The target is a DUF1987 domain-containing protein from Betaproteobacteria, and the sequence used here may be a single domain of it. The binder is a 65-residue minibinder.

Target sequence: MNELNIIATNSTPMIRTDSTSGTLQLAGDSYPEHAFEFFAPLMAWVKQHLAQGDAPLRLELALLYLNTSSVRILMDILDQAEEAFQAGRDVSLTWRYDSDNERVAELAEEFREDCTFPFTIEACETR

Starting binder: GLSEKEIEMYKRIDRRPAKRYLPNWSDEEIEDLLQDFLDEYSALLDRGEENLDFDDYAERVRRAQ

This is the structural model for those sequences.
């Protein structure tokens, strides 16, 4: 299983995976010019991780800004996570956001409405 | 087309990138632009055409000025 260790840029998030623990981390801003191309390795990782074994899927999000194409990508990932959870997989998500950023919290709440797995939205203080 | 849920999610996106392209536009003008984009994008998806991002849409408006 190929792991991802993608370094954040001003316009693209950090992405790290660990298939042994089932951890998927996304952090930072996301407005890539070619979102499907940028996220293709992550979408492949999620598909493969959920197609094999029974390790959990633990999503750890600290996303600041999402453009419309990034929102669509995340919707697809969470649809797969929800399907896996309904089939009995151990799935959870924690979305940490800066308490100054109400719009991100509202977005996270919209995503949570369609999910039945544990989905924690946690405010963090600005440093 | 876009479902009602997808529309609600897209209404929560951060406007800061679009405002960088259109710094003299009011918040109301940016919200109207987002609605126009969502209408056009839904129609494009119904036809199976290419994705268009709101930031690209705003940049296109800037270039037309």
């Amino acid at each position: 299983m190929n792991e991802l260790n993608i370094i954040a840029t001003n316009s693209t998030p950090m992405i790290r995976t660990d298939s042994t623990s089932g951890t998927l981390q996304l952090a930072g801003d996301s407005y890539p010019e070619h979102a499907f191309e940028f996220f293709a390795p992550l979408m492949a990782w999620v598909k493969q991780h959920l197609a094999q074994g029974d390790a959990p899927l633990r999503l750890e999000l600290a996303l600041l800004y999402l453009n419309t194409s990034s929102v669509r990508i995340l919707m697809d990932i969470l649809d797969q996570a929800e399907e896996a959870f309904q089939a009995g997989r151990d799935v959870s998500l924690t979305w940490r956001y800066d308490s100054d950023n109400e719009r991100v919290a509202e977005l996270a709440e919209e995503f949570r409405e369609d999910c039945t797995f544990p989905f924690t939205i946690e405010a963090c203080e600005t440093r | 087309g876009l479902s009602e849920k997808e529309i609600e999610m897209y209404k929560r996106i951060d406007r800061r990138p679009a405002k960088r392209y259109l710094p003299n536009w009011s918040d109301e003008e940016i919200e109207d632009l987002l609605q126009d984009f969502l209408d056009e994008y839904s129609a494009l998806l119904d036809r199976g055409e290419e994705n268009l991002d709101f930031d690209d849409y705003a940049e296109r408006v800037r270039r037309a000025q």

The site is largely helical. It combines the target's hydrophobic Phe36, Val71, Met75, Leu107 and Phe111 with a polar stretch at Tyr65, Asn67, Thr68 and Ser69. Its charged residues include Arg72, Arg103 and the acidic Asp79, Glu106, Glu110, Glu113 and Asp114.

Every structure and change in binding described here comes from prediction, not experiment. The starting binder has no reliable placement on the target.

## Round 1: D53Y

The predicted effect of D53Y on binding is unfavorable. It replaces a small acidic side chain in a binder loop with a large aromatic one. Neither version settles into a dependable pose, so no contacts can explain the difference, and Asp53 stays.

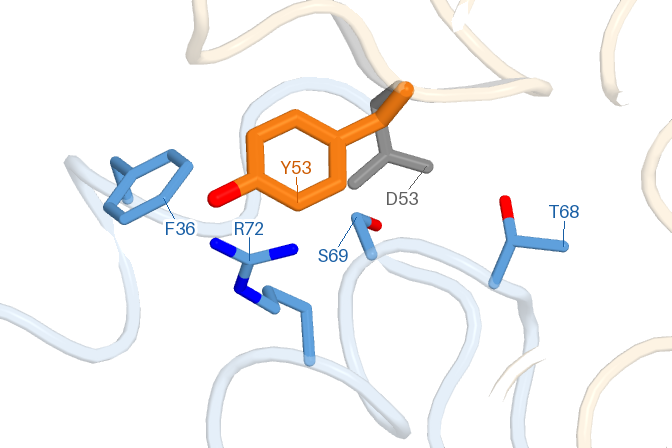
D53Y near target Phe36, Thr68, Ser69 and Arg72, with the old binder overlaid on the new pose, the old side chain gray, the new one orange and target residues blue. Here and below, any dashes link polar atoms that lie close in one sampled model; the text counts only contacts that most of the models share.

## Round 2: Y10F

The binder bearing Y10F is predicted to engage the target more tightly than the starting design does. A defined pose emerges, with Phe10 of the binder's first helix resting against target Thr68, Val71 and Arg72. Only a hydroxyl has been removed, which suggests that this patch suits a ring with no polar group to bury. Y10F is carried forward.

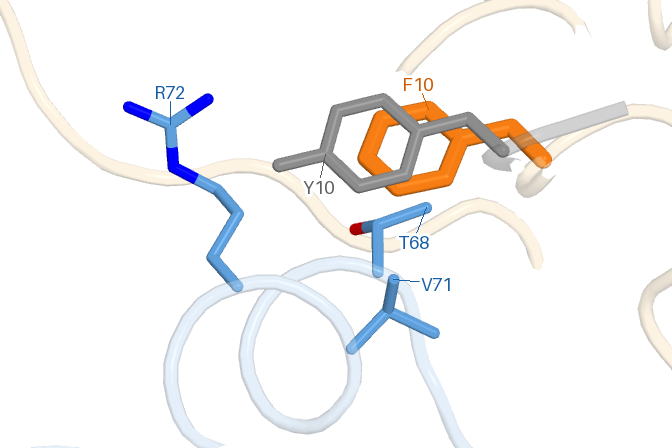
Y10F with target Thr68, Val71 and Arg72.

## Round 3: K5R

Per the model, K5R probably leaves recognition of the target intact. Lys5, in the first helix, forms salt bridges with target Glu110 and Glu113, hydrogen-bonds to the Glu110 backbone and lies against Glu110 and Asp114. Arginine instead pairs with Asp79 and Asp114 and touches Met75. One set of acidic partners apparently substitutes for another, and Lys5 is retained.

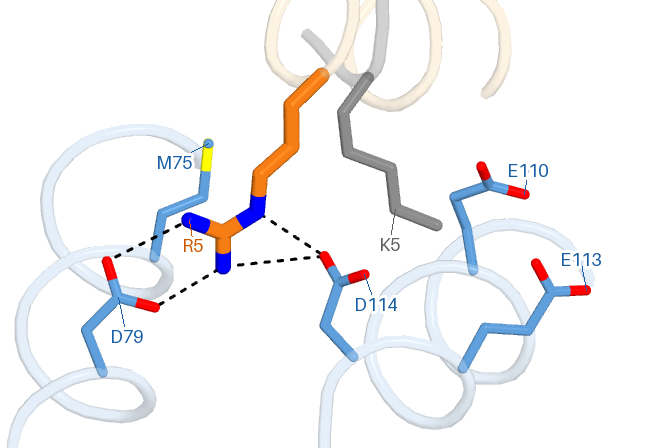
K5R with target Met75, Asp79, Glu110, Glu113 and Asp114.

## Round 4: K5H

The K5H variant is expected to bind worse than the best design so far. Lysine's salt bridges to target Glu110 and Glu113 give way to an uncertain pose. Histidine is shorter and mostly uncharged at neutral pH, so it probably cannot serve this acidic patch as lysine and arginine do.

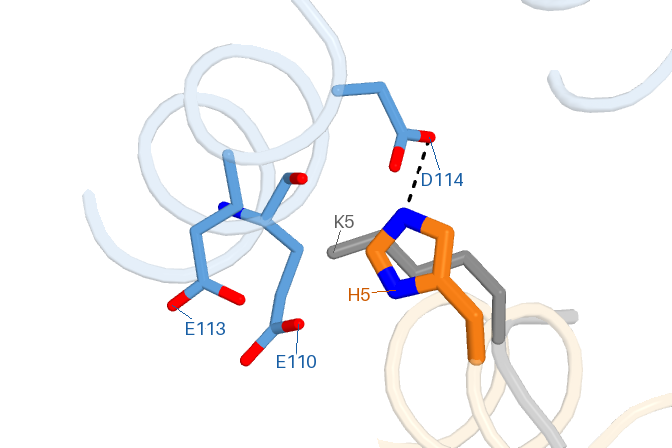
K5H with target Glu110, Glu113 and Asp114.

## Round 5: L2K

L2K has essentially no computed effect on binding. Leu2, in the binder's opening loop, only grazes target Arg72, and lysine finds no lasting partner. Elsewhere, binder Glu6 and Glu50 gain contacts with Arg72, while Lys5 loses its bonds to Glu113 and the Glu110 backbone. These changes may cancel, and Leu2 stays.

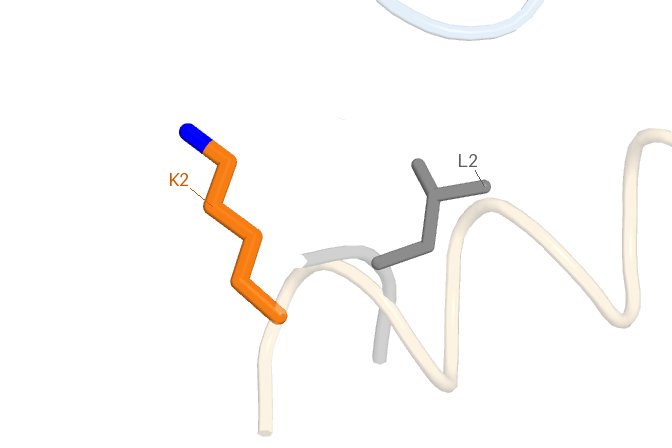
L2K, with the old binder overlaid on the new pose and no target residue close enough to draw.

## Round 6: R12M

With R12M, the modelled binder holds the target less tightly than the best design so far. Arg12, in the first helix, lies along target Glu106, Leu107 and Glu110 and forms a salt bridge with Glu110. Methionine leaves the pose unresolved. It offers a long flexible chain without a charge, so the lost ion pair is the likely cause.

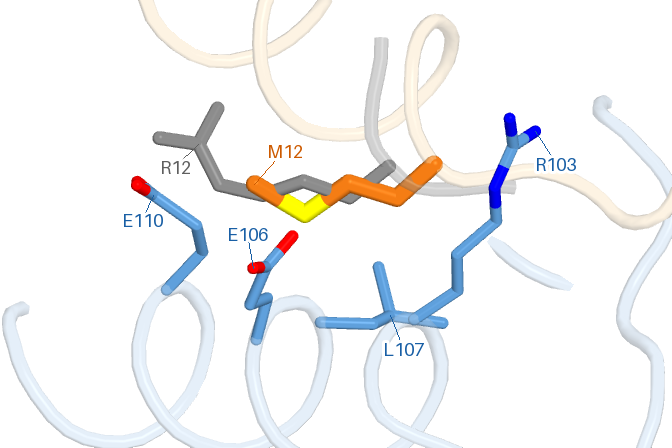
R12M with target Arg103, Glu106, Leu107 and Glu110.

## Round 7: N24D

N24D is predicted to leave recognition largely undisturbed. Neither asparagine nor aspartate makes a persistent target contact from this binder loop. The added charge seems to lie too far from the interface to matter, and the substitution is not adopted.

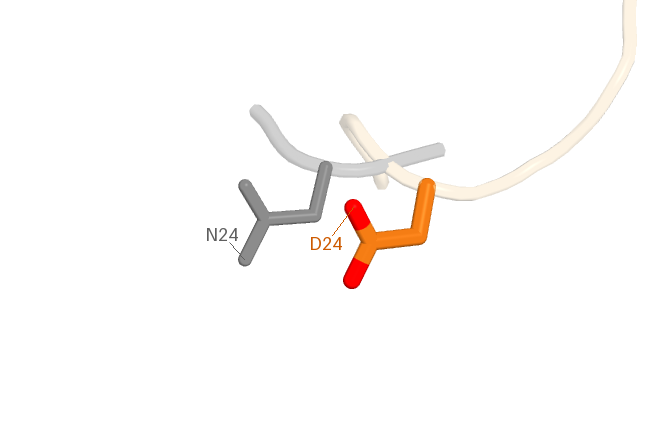
N24D, with no target residue close enough to draw.

## Round 8: R15F

The R15F variant binds worse in the prediction. Arg15, in the first helix, rests against target Arg103 despite their like charges. Phenylalanine would remove that repulsion, yet the complex loses its defined pose. The contacts do not explain the decline.

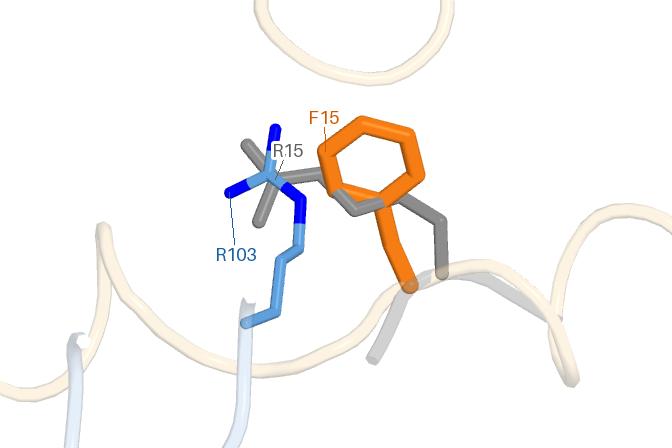
R15F with target Arg103.

## Round 9: D55P

The computed effect of D55P on binding is adverse. Asp55, in the binder's third helix, only brushes target Tyr31 and Tyr65, but with proline no dependable pose remains. Proline restricts the backbone and lacks an amide hydrogen, so a local distortion is plausible.

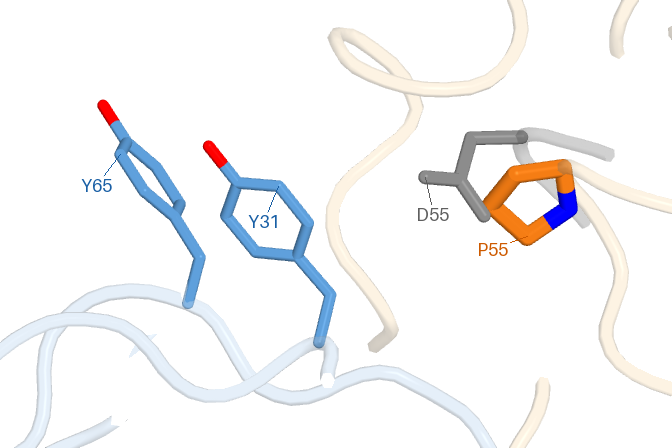
D55P with target Tyr31 and Tyr65.

## Round 10: K5I

A binder carrying K5I is expected to engage the target less tightly than the best design so far. Isoleucine cannot reproduce lysine's salt bridges to target Glu110 and Glu113, and the placement becomes uncertain. Together with the arginine and histidine results, this suggests that position 5 needs a long, positively charged side chain.

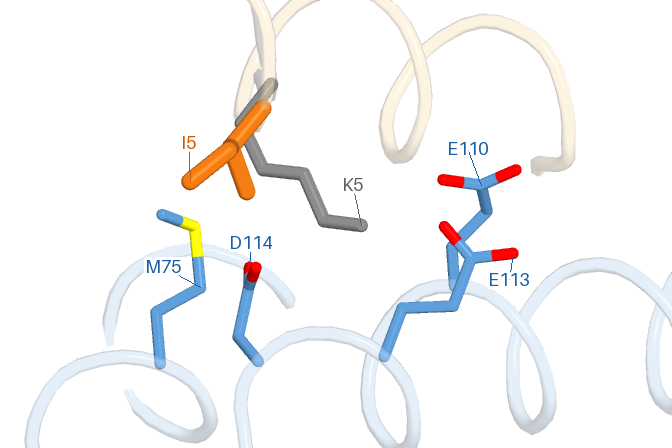
K5I with target Met75, Glu110, Glu113 and Asp114.

## Round 11: R15D

According to the model, R15D probably impairs recognition. Aspartate might in principle pair with target Arg103, which binder Arg15 touches, but no reliable pose forms. Since both removing and reversing the charge fare poorly, arginine may contribute through its reach or its support of the binder's fold, though the contacts cannot settle this.

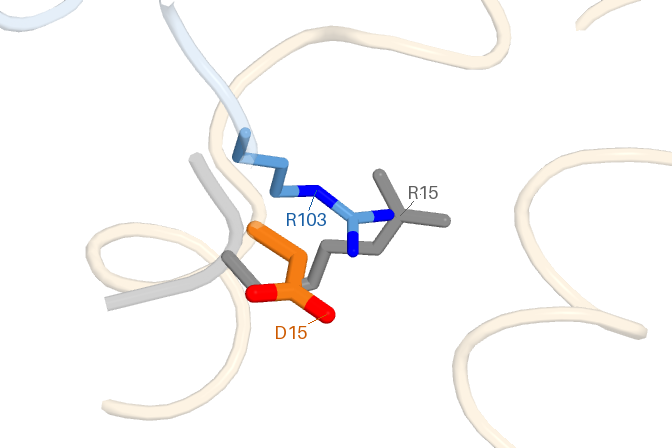
R15D with target Arg103.

## Round 12: D55E

The D55E variant is predicted to bind about as well as the best design so far. Where aspartate only skims target Tyr31 and Tyr65, the longer glutamate hydrogen-bonds to Tyr65 and Asn67. The new bonds may merely offset the cost of displacing water and ordering a flexible side chain. Asp55 is kept.

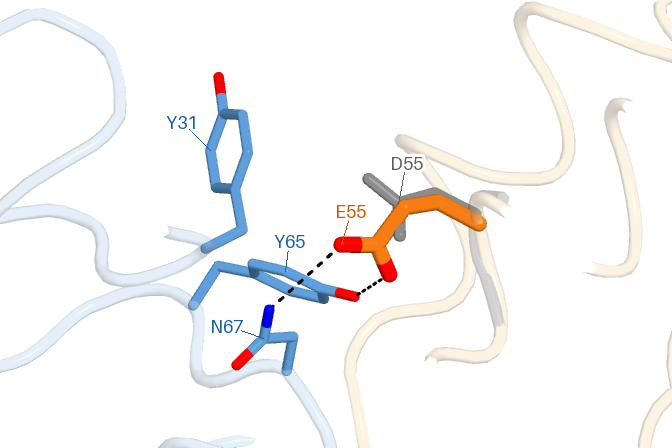
D55E with target Tyr31, Tyr65 and Asn67.

## Round 13: I13F

The modelled effect of I13F on binding is strongly unfavorable. Ile13, in the first helix, makes only light contact with target Leu66, Thr68 and Arg103, and phenylalanine leaves the binder without a settled pose. Light contact need not mean spare room: the rigid ring is probably too bulky here.

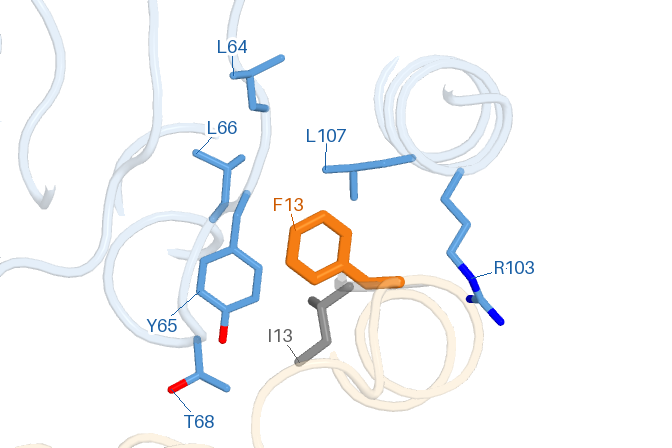
I13F with target Leu64, Tyr65, Leu66, Thr68, Arg103 and Leu107.

## Round 14: D53T

The binder bearing D53T is computed to hold the target less tightly than the best design so far. Asp53 hydrogen-bonds to target Asn67, Thr68 and Ser69, including the backbone of the last two. With threonine the pose is uncertain. A carboxylate can accept several hydrogen bonds at once, a role that the single hydroxyl of threonine or tyrosine is unlikely to fill.

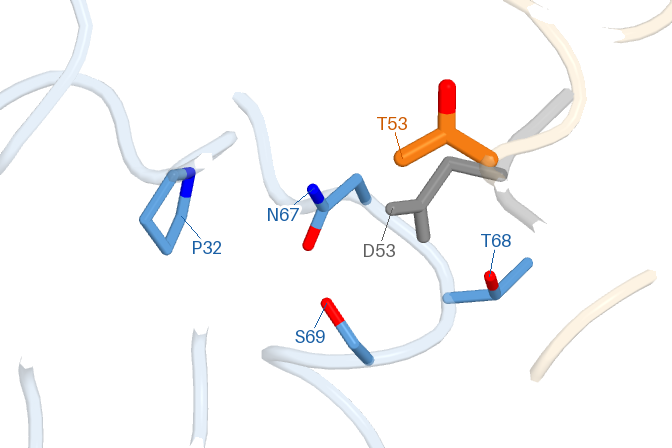
D53T with target Pro32, Asn67, Thr68 and Ser69.

## Round 15: L44G

Per the model, L44G probably enhances recognition. Neither leucine nor glycine has a stable target contact from this position in the second helix. Elsewhere, binder Ile13 settles against target Thr68, and Arg15 leaves Arg103. Removing the side chain may let the helices adjust, but the cause is not evident from the contacts. L44G joins Y10F in the best design so far.

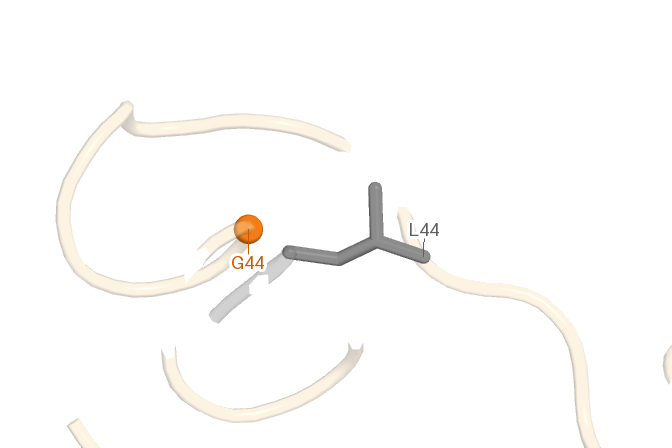
L44G, with no target residue close enough to draw.

## Round 16: L52A

The L52A variant is expected to bind worse. Both leucine and alanine barely reach target Thr68 from this binder loop. However, neighboring Asp53 loses hydrogen bonds to Asn67 and Thr68, and Ile13 loses its packing on Thr68, although binder Tyr41 gains a hydrogen bond to Arg72. Leu52 probably braces the loop that presents Asp53, and it stays.

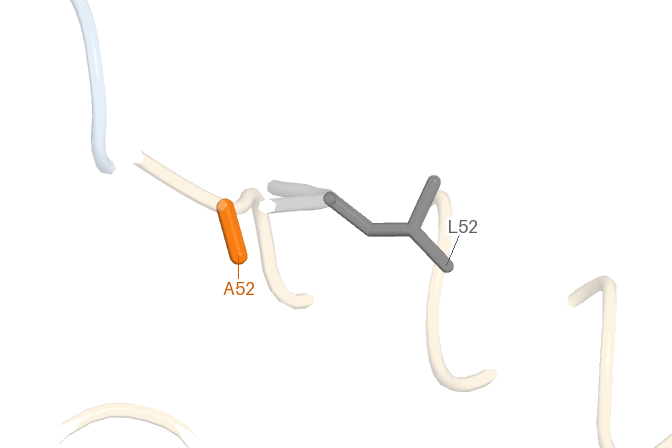
L52A, with no target residue close enough to draw.

## Round 17: R16S

The predicted effect of R16S on binding is negligible. Arg16, in the first helix, has only a glancing contact with target Asn101, and serine has no steady one, while binder Lys5 gains packing on Glu110. Little seems to depend on the arginine in this pose, and the substitution is not adopted.

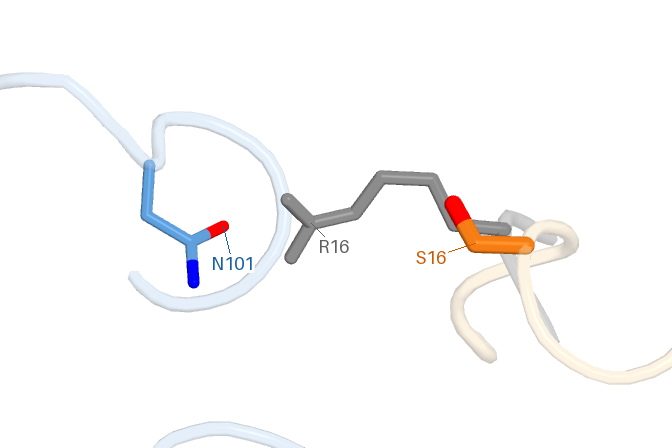
R16S with target Asn101.

## Round 18: D14L

The binder bearing D14L is predicted to engage the target far more tightly than the best design so far. Asp14, in the first helix, lies against target Tyr65, whereas leucine makes no lasting target contact, and the pose shifts. Binder Leu2 now packs on Arg72, Phe10 reaches Met75, and Arg12 hydrogen-bonds to the Glu110 backbone. Lys5 loses its contacts with Asp114, but binder Glu8 escapes the like charge of Glu110.

The benefit appears indirect. Leucine favors helices more than aspartate does and may help the first helix seat differently. D14L is kept.

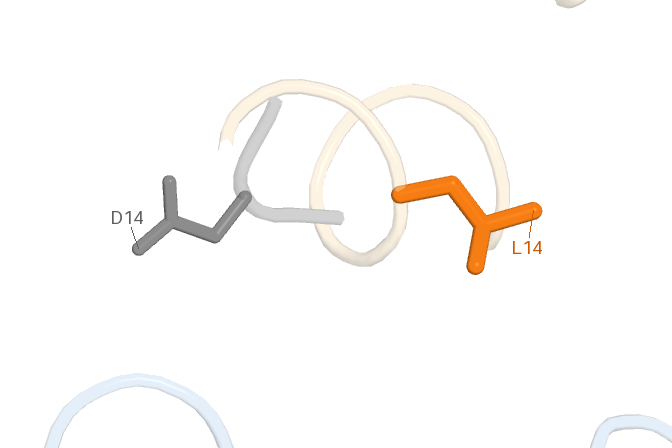
D14L, with the old binder overlaid on the new pose and no target residue close enough to draw.

## The resulting design

The best design overall carries Y10F, D14L and L44G. It is predicted to bind far better than the starting binder, and its interface is modelled with confidence.

Final binder: GLSEKEIEMFKRILRRPAKRYLPNWSDEEIEDLLQDFLDEYSAGLDRGEENLDFDDYAERVRRAQ

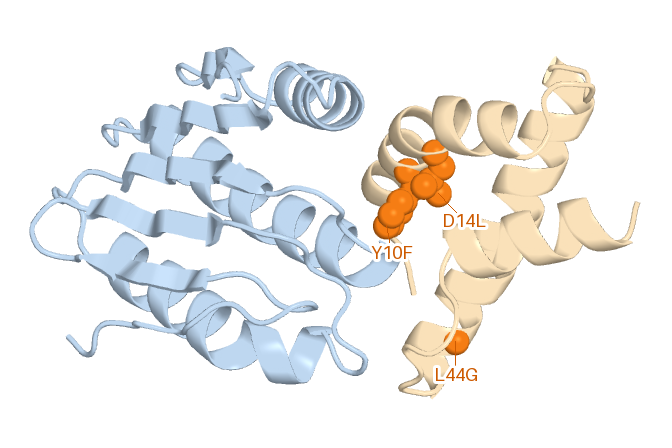
The whole final complex, with the target pale blue, the binder pale orange and the side chains that differ from the start as orange spheres.

The predictions favor a hydrophobic face on the binder's first helix. Phe10 covers target Thr68, Val71, Arg72 and Met75, Met9 meets Met75 and Phe111, and Ile13 lies against Leu107, Glu110 and Phe111. Long basic side chains flank this face: Lys5 pairs with target Asp79, Arg12 with Glu110 and Asp114, and Arg16 and Arg20 with Glu106. Binder Glu6 supplies the opposite charge for target Arg72.

A second group of contacts centers on the target's polar stretch. Binder Asp53 and the Phe54 backbone hydrogen-bond to Thr68, Asp55 to Tyr65, and Tyr41 to Ser69. Nearby, binder Phe37 packs on Thr68, Leu45 packs on Phe36 and Arg72, and Glu50 bonds to the backbone of Ala35 and Phe36. Several of these positions were never varied, so their roles rest on the modelled structure alone.

The predictions thus favor phenylalanine at binder position 10, isoleucine at 13, positive charge at 5 and 12, and aspartate at 53 with leucine beside it. They also favor leucine at 14 and glycine at 44, which seem to act indirectly. They argue against a hydroxyl on the ring at 10, aromatic bulk at 13, neutral residues at 5 or 12, phenylalanine or aspartate at 15, a trimmed side chain at 52 and proline at 55.